# Side-chain substitutions in a minibinder against a minor capsid protein

A strand tyrosine, offering both an aromatic face and a hydrogen-bonding hydroxyl, stood out in the binding site on the target, a minor capsid protein. The site also included aliphatic strand residues and largely polar loops.

Target sequence: MATNEVFRDSQWVSLPVPQTIKSGDPVRVGVLNAVAQTDAGVAGPPAVPGGVGNGTGYASVALTGAWRVTVVGALTVGQLVYIKTDNTLTATATGNKVFGAAIFAKGAGTGPATVRLIQTGNDTASA

Starting 90-residue minibinder: SRLRREAREVIRIIRAVIKIGREHEGGPFTPVDMYQIALIMAAEAAEEPPEEFAEIVRRLRRYRRRARGMPVSVAERNLREIIRLLERLL

The predicted pose of the binder on its target:
Amino acid sequence: MATNEVFRDSQWVSLPVPQTIKSGDPVRVGVLNAVAQTDAGVAGPPAVPGGVGNGTGYASVALTGAWRVTVVGALTVGQLVYIKTDNTLTATATGNKVFGAAIFAKGAGTGPATVRLIQTGNDTASA
Amino acid sequence: SRLRREAREVIRIIRAVIKIGREHEGGPFTPVDMYQIALIMAAEAAEEPPEEFAEIVRRLRRYRRRARGMPVSVAERNLREIIRLLERLL
């Protein structure tokens, strides 16, 4: 059944992220897979905050949902999407960590995909 | 089993959250965020959370309601109790 209930007060959380992170970017923080909802705060002069309540090196992020993000490689529906140490996303499993799953297929090359976030707490790179 | 796998996943996430909370105490990542992440994992990341998580979810919701101003050390103690409850499902 359809419901319009959402997590109003806690949809997003603050996390420490690299200052290069921009709104919409994927980011992995420890074992947490996230999509930034704000730019990261950047040190000054002048310092630029990462949205309300976020100082240097913090952003508000989403830990759930499906997001349109840039991915390298072809994807089929339900295929796992992996994150590299530089926070870029790839269809290539080996050496990378699970980030989410593709909701729609995508052809080869680098481009937008819709990816549902997956959280397992596993910090082991894929073989 | 599915129950054991899901309990392990929540335990791993809670341990990571405790670590981040300790390392970033004083900043914008607070016990509010710590409990929220734990709740996301226990109640929302799975399409159908295990019924065995019901008490854990109730406790996490209670902790979240009182999380503003809570010291990280208190949140860590509460979250480690949640880990102990989850470990009983393994």

All structures and binding outcomes here were predicted by computation, and none came from an assay. Each step altered the running best, initially the starting design. Substituted positions always refer to the binder.

## Step 1: Positions 24 and 33

H to G at position 24 was paired with D to L at position 33. On helix 1, H24 had touched target P16 and hydrogen-bonded to target Y58. On helix 2, D33 had touched target V13 and hydrogen-bonded to the target's S14 backbone. On the matter of this pair, predicted binding suffered greatly. No reliable pose emerged. Losing the polar groups may have mattered, but neither substitution could be blamed alone.

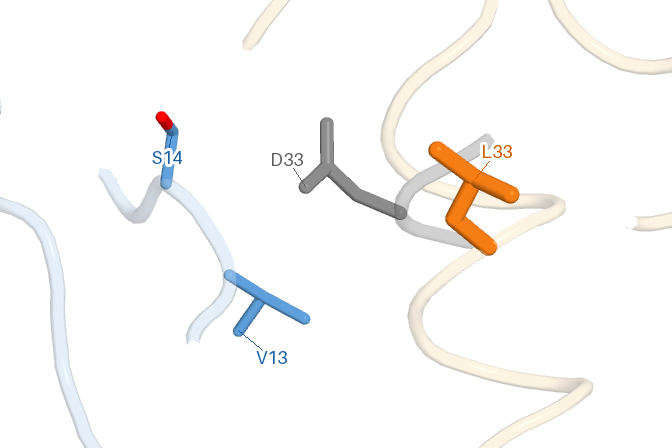
D to L at position 33, overlaid on the earlier pose by target V13 and S14, with the old side chain gray, the new one orange and target residues blue. Dashes in these pictures mark polar contacts in a single prediction; the discussion ignores those that don't recur across predictions.

## Step 2: Position 20

I to L at position 20 changed a helix 1 residue that had rested against target P16. Basically, the substitution pushed predicted binding upward, and it was kept. L20 met target V29 instead, suggesting that branching farther from the backbone fitted this hydrophobic patch better.

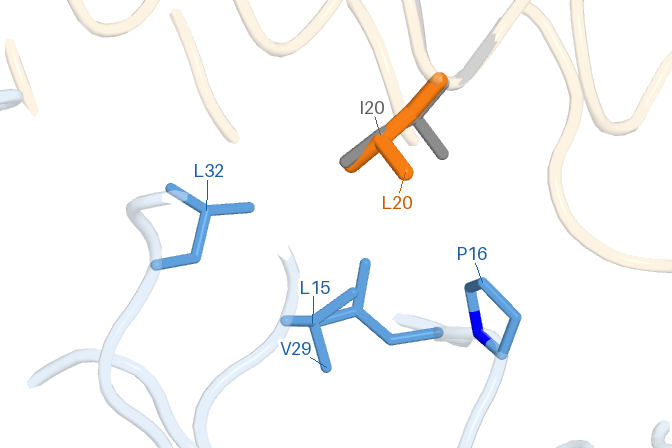
I to L at position 20, with target L15, P16, V29 and L32.

## Step 3: Position 28

P to L at position 28 replaced a loop proline lying against target N54 and Y58. With the running best as the baseline, it sharply lowered predicted affinity and was dropped. L28 kept both partners, added target G55 and hydrogen-bonded through its backbone to target Y58, while binder D33 lost target V13. These contacts did not readily explain so large a decline.

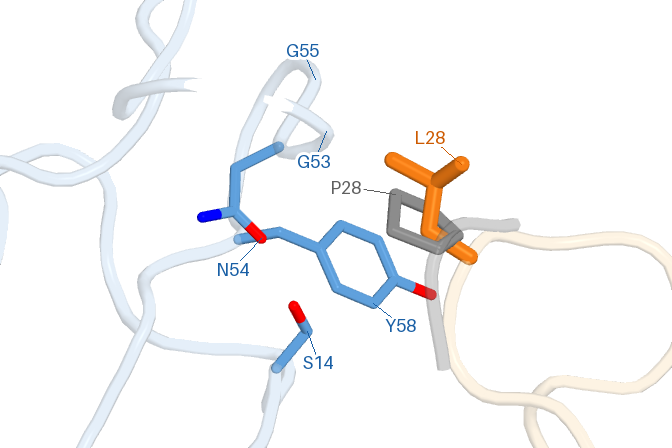
P to L at position 28, with target N54, G55 and Y58.

## Step 4: Positions 24 and 36

H to K at position 24 came with Q to N at position 36. H24 had contacted target P16 and Y58, while Q36, on helix 2, had touched target V13 and hydrogen-bonded to the target's S10 backbone. Against the target, the variant was predicted to perform far worse than the running best. K24 kept only target P16, N36 merely grazed its partners, and binder L20 shifted from target V29 to P16. Asparagine was perhaps too short for the backbone bond, though its effect was not isolated.

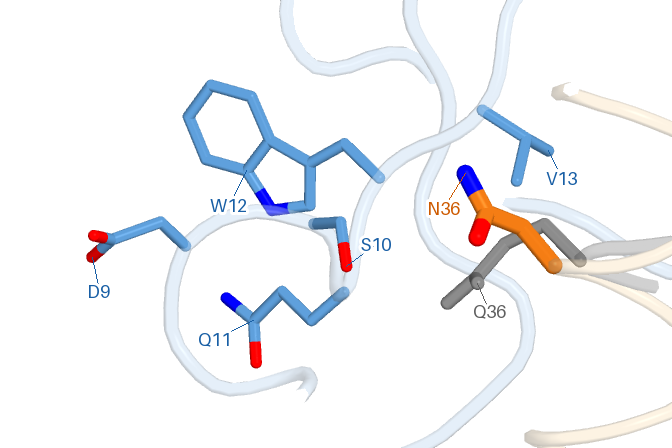
Q to N at position 36, with target S10 and V13.

## Step 5: Positions 28 and 33

P to R at position 28 accompanied D to E at position 33. The proline had touched target N54 and Y58, and the aspartate target V13 and S14. The effect on predicted binding was strongly negative, and both were discarded. The binder could not be placed with confidence, leaving no contacts to interpret.

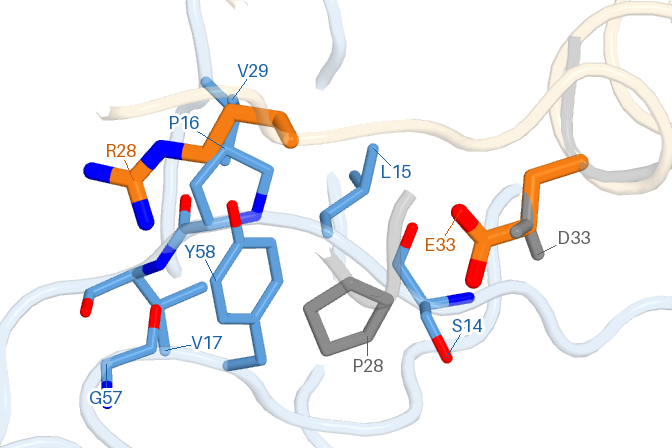
P to R at position 28 and D to E at position 33, overlaid on the earlier pose by target S14, P16 and Y58.

## Step 6: Position 29

F to I at position 29 removed a loop aromatic that had leaned on target L15. Predicted binding suffered badly, so F29 stayed. I29 touched target L15, P16 and Y58, but binder L20, P28 and D33 lost their packing with target V29, N54 and V13, respectively. The ring may have helped seat the surrounding interface.

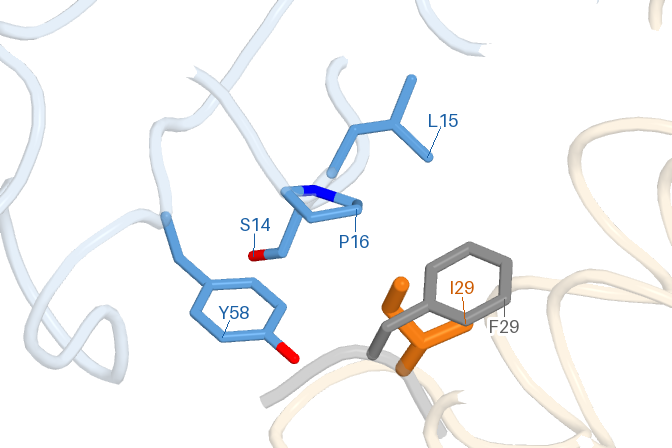
F to I at position 29, with target L15, P16 and Y58.

## Step 7: Position 32

V to W at position 32 enlarged a helix 2 residue that had made no lasting target contact. In essence, this pushed modelled binding upward, and the variant became the running best. W32 only brushed target D9, W12 and V13. The broad indole might have sheltered the edge of the interface, but such light contact left the reason uncertain.

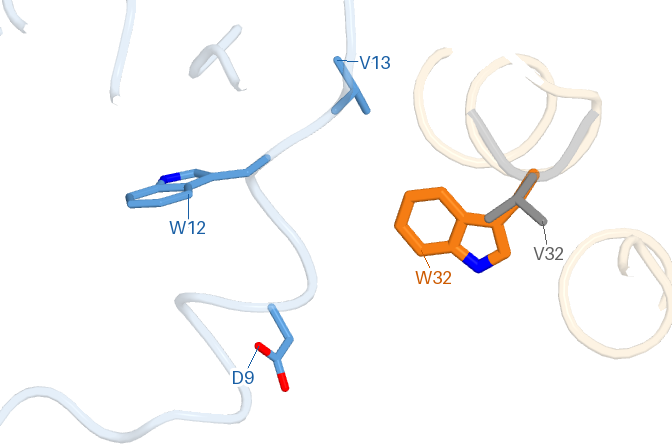
V to W at position 32, with target D9, W12 and V13.

## Step 8: Position 9

E to T at position 9 shortened a helix 1 residue lying against target T120. Relative to the running best, predicted affinity stayed near baseline, and E9 was retained. T9 still touched target T120, and binder R12 gained a hydrogen bond to target N122. The negative charge appeared dispensable.

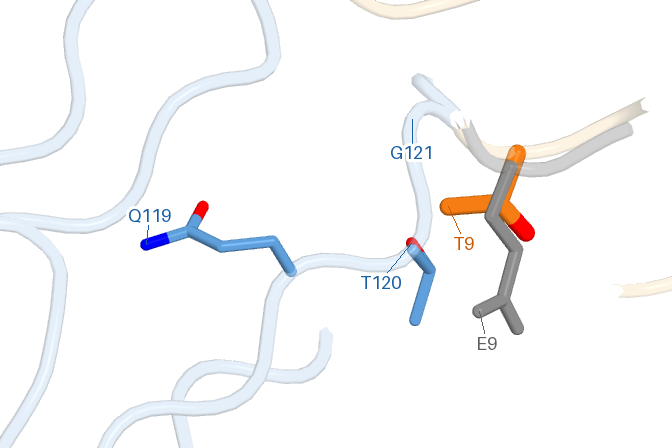
E to T at position 9, with target Q119, T120 and G121.

## Step 9: Position 20

L to Q at position 20 put an amide where leucine had met target V29. The variant was predicted to perform far worse than the running best. Q20 touched target P16 instead, and binder Q36 lost its hold on target S10. A polar group was probably a poor match for this hydrophobic patch.

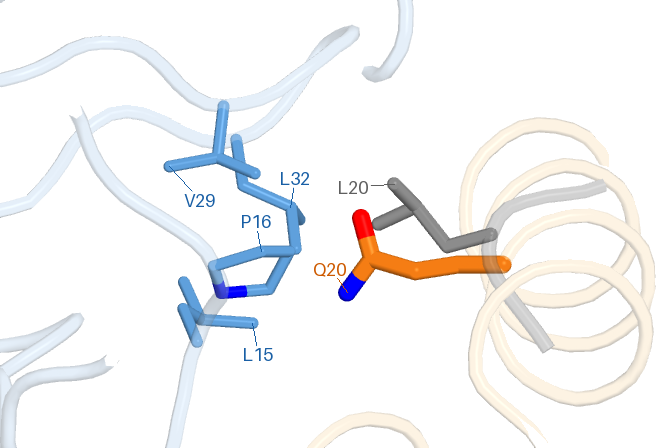
L to Q at position 20, with target P16 and V29.

## Step 10: Position 20

L to F at position 20 exchanged the same leucine, beside target V29, for an aromatic residue. The effect on computed binding was strongly negative, and L20 remained. F20 reached target V29, G30 and L32. Despite the wider contact, the rigid ring may have been too bulky to fit comfortably.

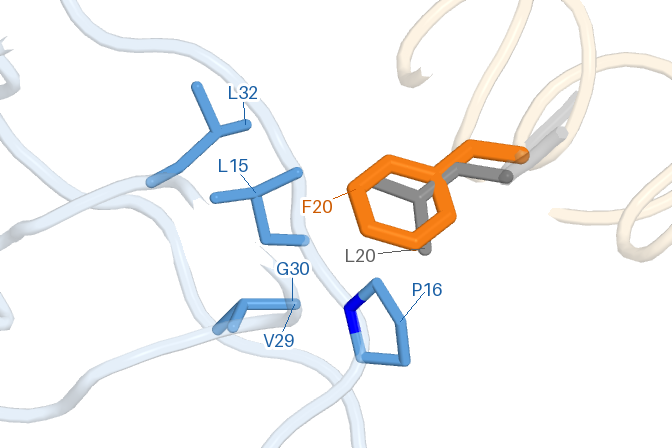
L to F at position 20, with target V29, G30 and L32.

## Step 11: Position 33

D to H at position 33 replaced the aspartate that had touched target V13 and bonded to the target's S14 backbone. Modelled binding suffered heavily, so D33 stayed. H33 kept the packing but not the hydrogen bond, and binder P28 lost target N54. A compact carboxylate was probably better placed to accept a bond from the strand's backbone.

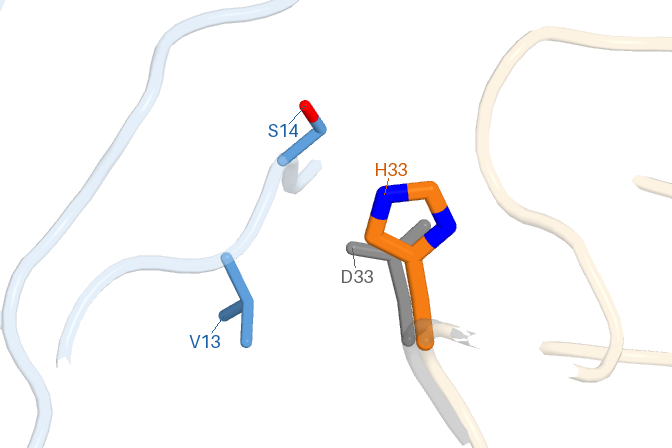
D to H at position 33, with target V13 and S14.

## Step 12: Position 36

Q to W at position 36 replaced the glutamine that had bonded to the target's S10 backbone and touched target S10 and V13. Basically, this pushed predicted binding far downward, and it was rejected. W36 bonded to the target's Q11 backbone instead, while binder D33 lost its bond to target S14. The indole seemed to displace the neighboring polar contacts.

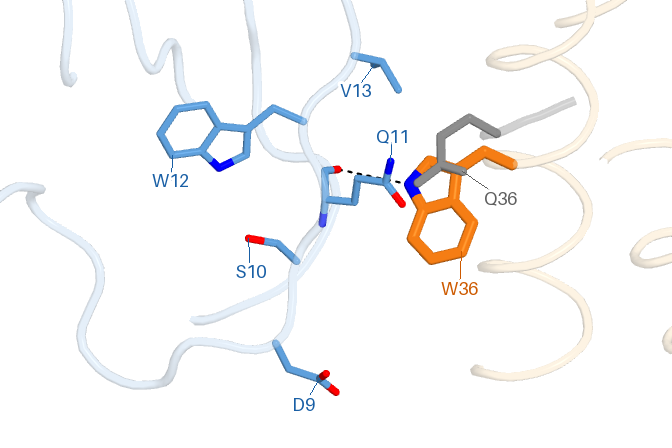
Q to W at position 36, with target S10, Q11 and V13.

## Step 13: Positions 9 and 28

E to R at position 9 was combined with P to E at position 28. E9 had touched target T120, and P28 target N54 and Y58. With the running best as the baseline, the pair raised predicted affinity, and both were carried forward.

Each kept its partners and added a hydrogen bond to the target's backbone, R9 at Q119 and E28 at G55. Binder R12, A16 and M41 gained target N122, V31 and L63, respectively, while the losses included the bond from binder H24 to target Y58. The new backbone bonds plausibly helped, but the credit could not be divided.

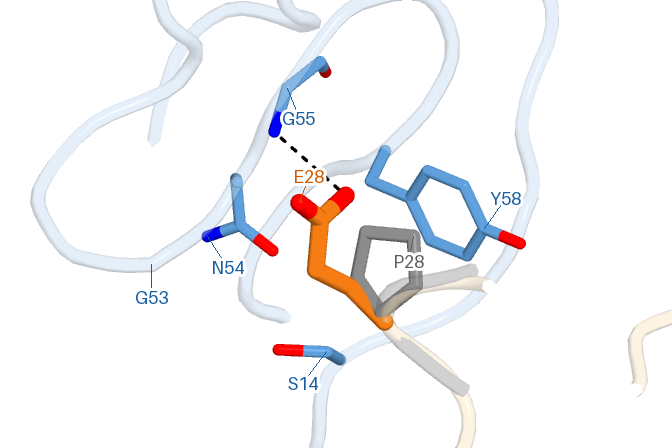
P to E at position 28, with target N54, G55 and Y58.

## Step 14: Position 12

R to Q at position 12 altered a helix 1 arginine that had touched target G121 and hydrogen-bonded to target N122 and the target's T120 backbone. Against the target, the variant was predicted to perform worse than the running best. Q12 kept only target G121, probably lacking the reach and multiple donors of arginine.

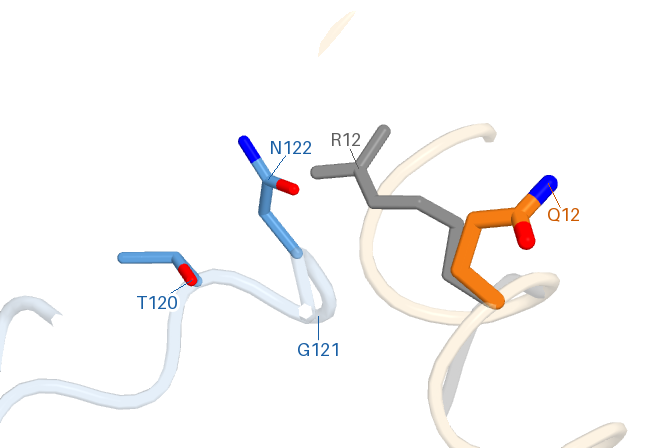
R to Q at position 12, with target T120, G121 and N122.

## Step 15: Position 64

R to N at position 64 changed a helix 3 residue that had only grazed target R8. The effect on predicted binding was strongly negative, so R64 stayed. N64 made no persistent target contact, and binder I40 lost target Q11. These small changes did not account for the size of the drop.

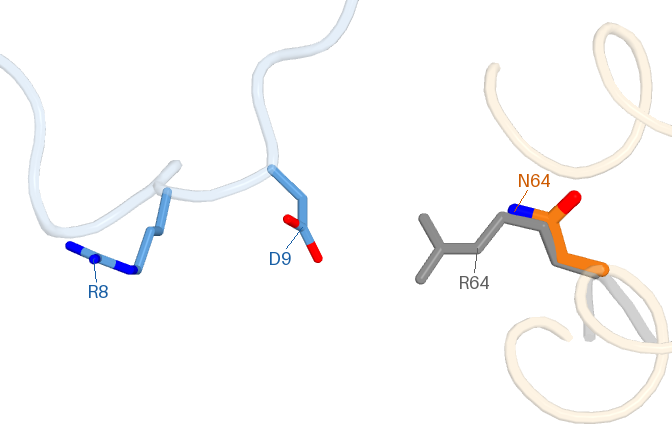
R to N at position 64, with target R8 and D9.

## Step 16: Position 64

R to Q at position 64 put a longer amide in place of the arginine near target R8. As for this substitution, predicted binding suffered, and it was set aside. Q64 also found no stable partner. Both amides removed a positive charge that may have complemented nearby target D9, and glutamine's greater helix preference could explain its milder cost.

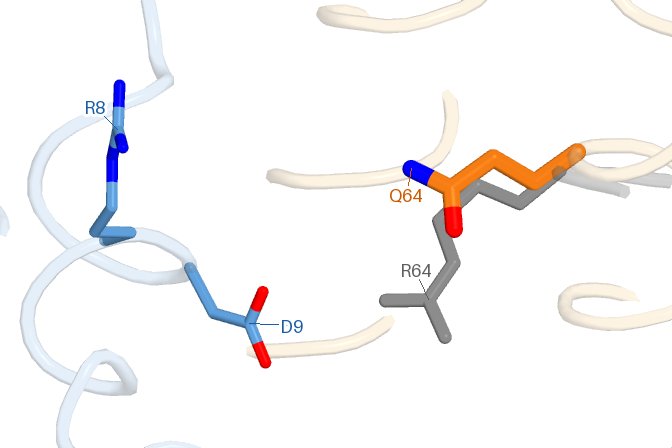
R to Q at position 64, with target R8 and D9.

## Step 17: Positions 36 and 64

Q to W at position 36 came with R to Y at position 64. Q36 had engaged target S10 and V13, and R64 had brushed target R8. Together they pushed modelled binding far downward, and neither was kept. W36 touched target Q11 and V13, and Y64 met target V6. As in step 12, the bonds to the target's S10 and S14 backbone vanished, a loss the new packing apparently could not offset.

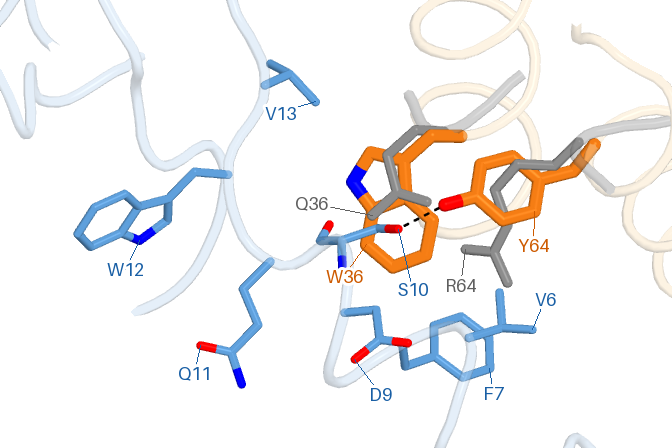
Q to W at position 36 and R to Y at position 64, with target V6, S10, Q11 and V13.

## Step 18: Positions 12 and 28

R to Y at position 12 was paired with E to V at position 28. R12 had hydrogen-bonded to target T120 and N122, and E28 to target G55. Compared with the running best, the pair greatly lowered predicted affinity. Y12 still lay against target G121, and V28 against target N54 and Y58, but the hydrogen bonds were gone. Their combined loss was the likely cause.

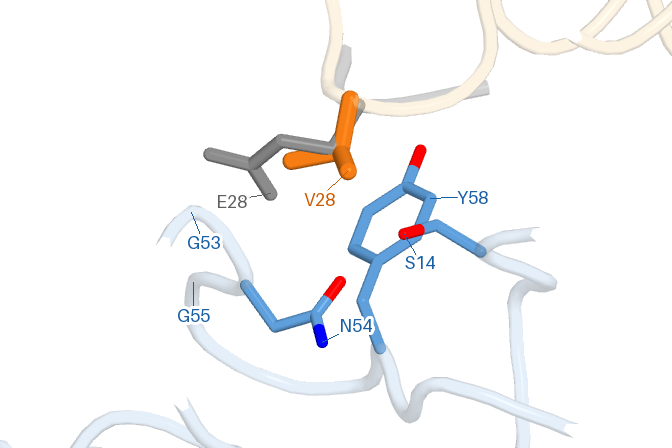
E to V at position 28, with target N54, G55 and Y58.

## The best design and what the target favored

The best design overall came from step 13 and was predicted to bind far better than the start. It carried E to R at position 9, I to L at position 20, P to E at position 28 and V to W at position 32.

Final sequence: SRLRREARRVIRIIRAVIKLGREHEGGEFTPWDMYQIALIMAAEAAEEPPEEFAEIVRRLRRYRRRARGMPVSVAERNLREIIRLLERLL

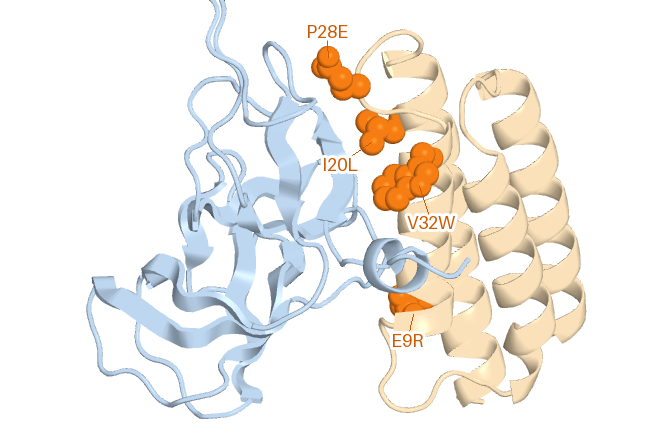
The final complex, with the target pale blue, the binder pale orange and side chains that differ from the start as orange spheres.

The predictions favored polar side chains able to reach the target's backbone. Binder D33 and Q36 bonded to target S14 and S10, and binder R12 to target T120. Binder R9 and E28 added similar bonds, although they were only assessed together.

Hydrophobic contacts appeared to depend on shape. The predictions preferred leucine at position 20, against target V29, and phenylalanine at position 29, against target L15. Binder I37 and M41 packed around target L63 but were never varied, and binder H24, beside target P16, was never varied alone. At the margins, tryptophan at position 32 and arginine at position 64 were favored despite little direct contact.

The predictions argued against giving up backbone hydrogen bonds for bulk, placing glutamine or phenylalanine at position 20, putting leucine at position 28, or exchanging the arginines at positions 12 and 64 for amides. A side chain that touched more of the target did not necessarily improve predicted binding.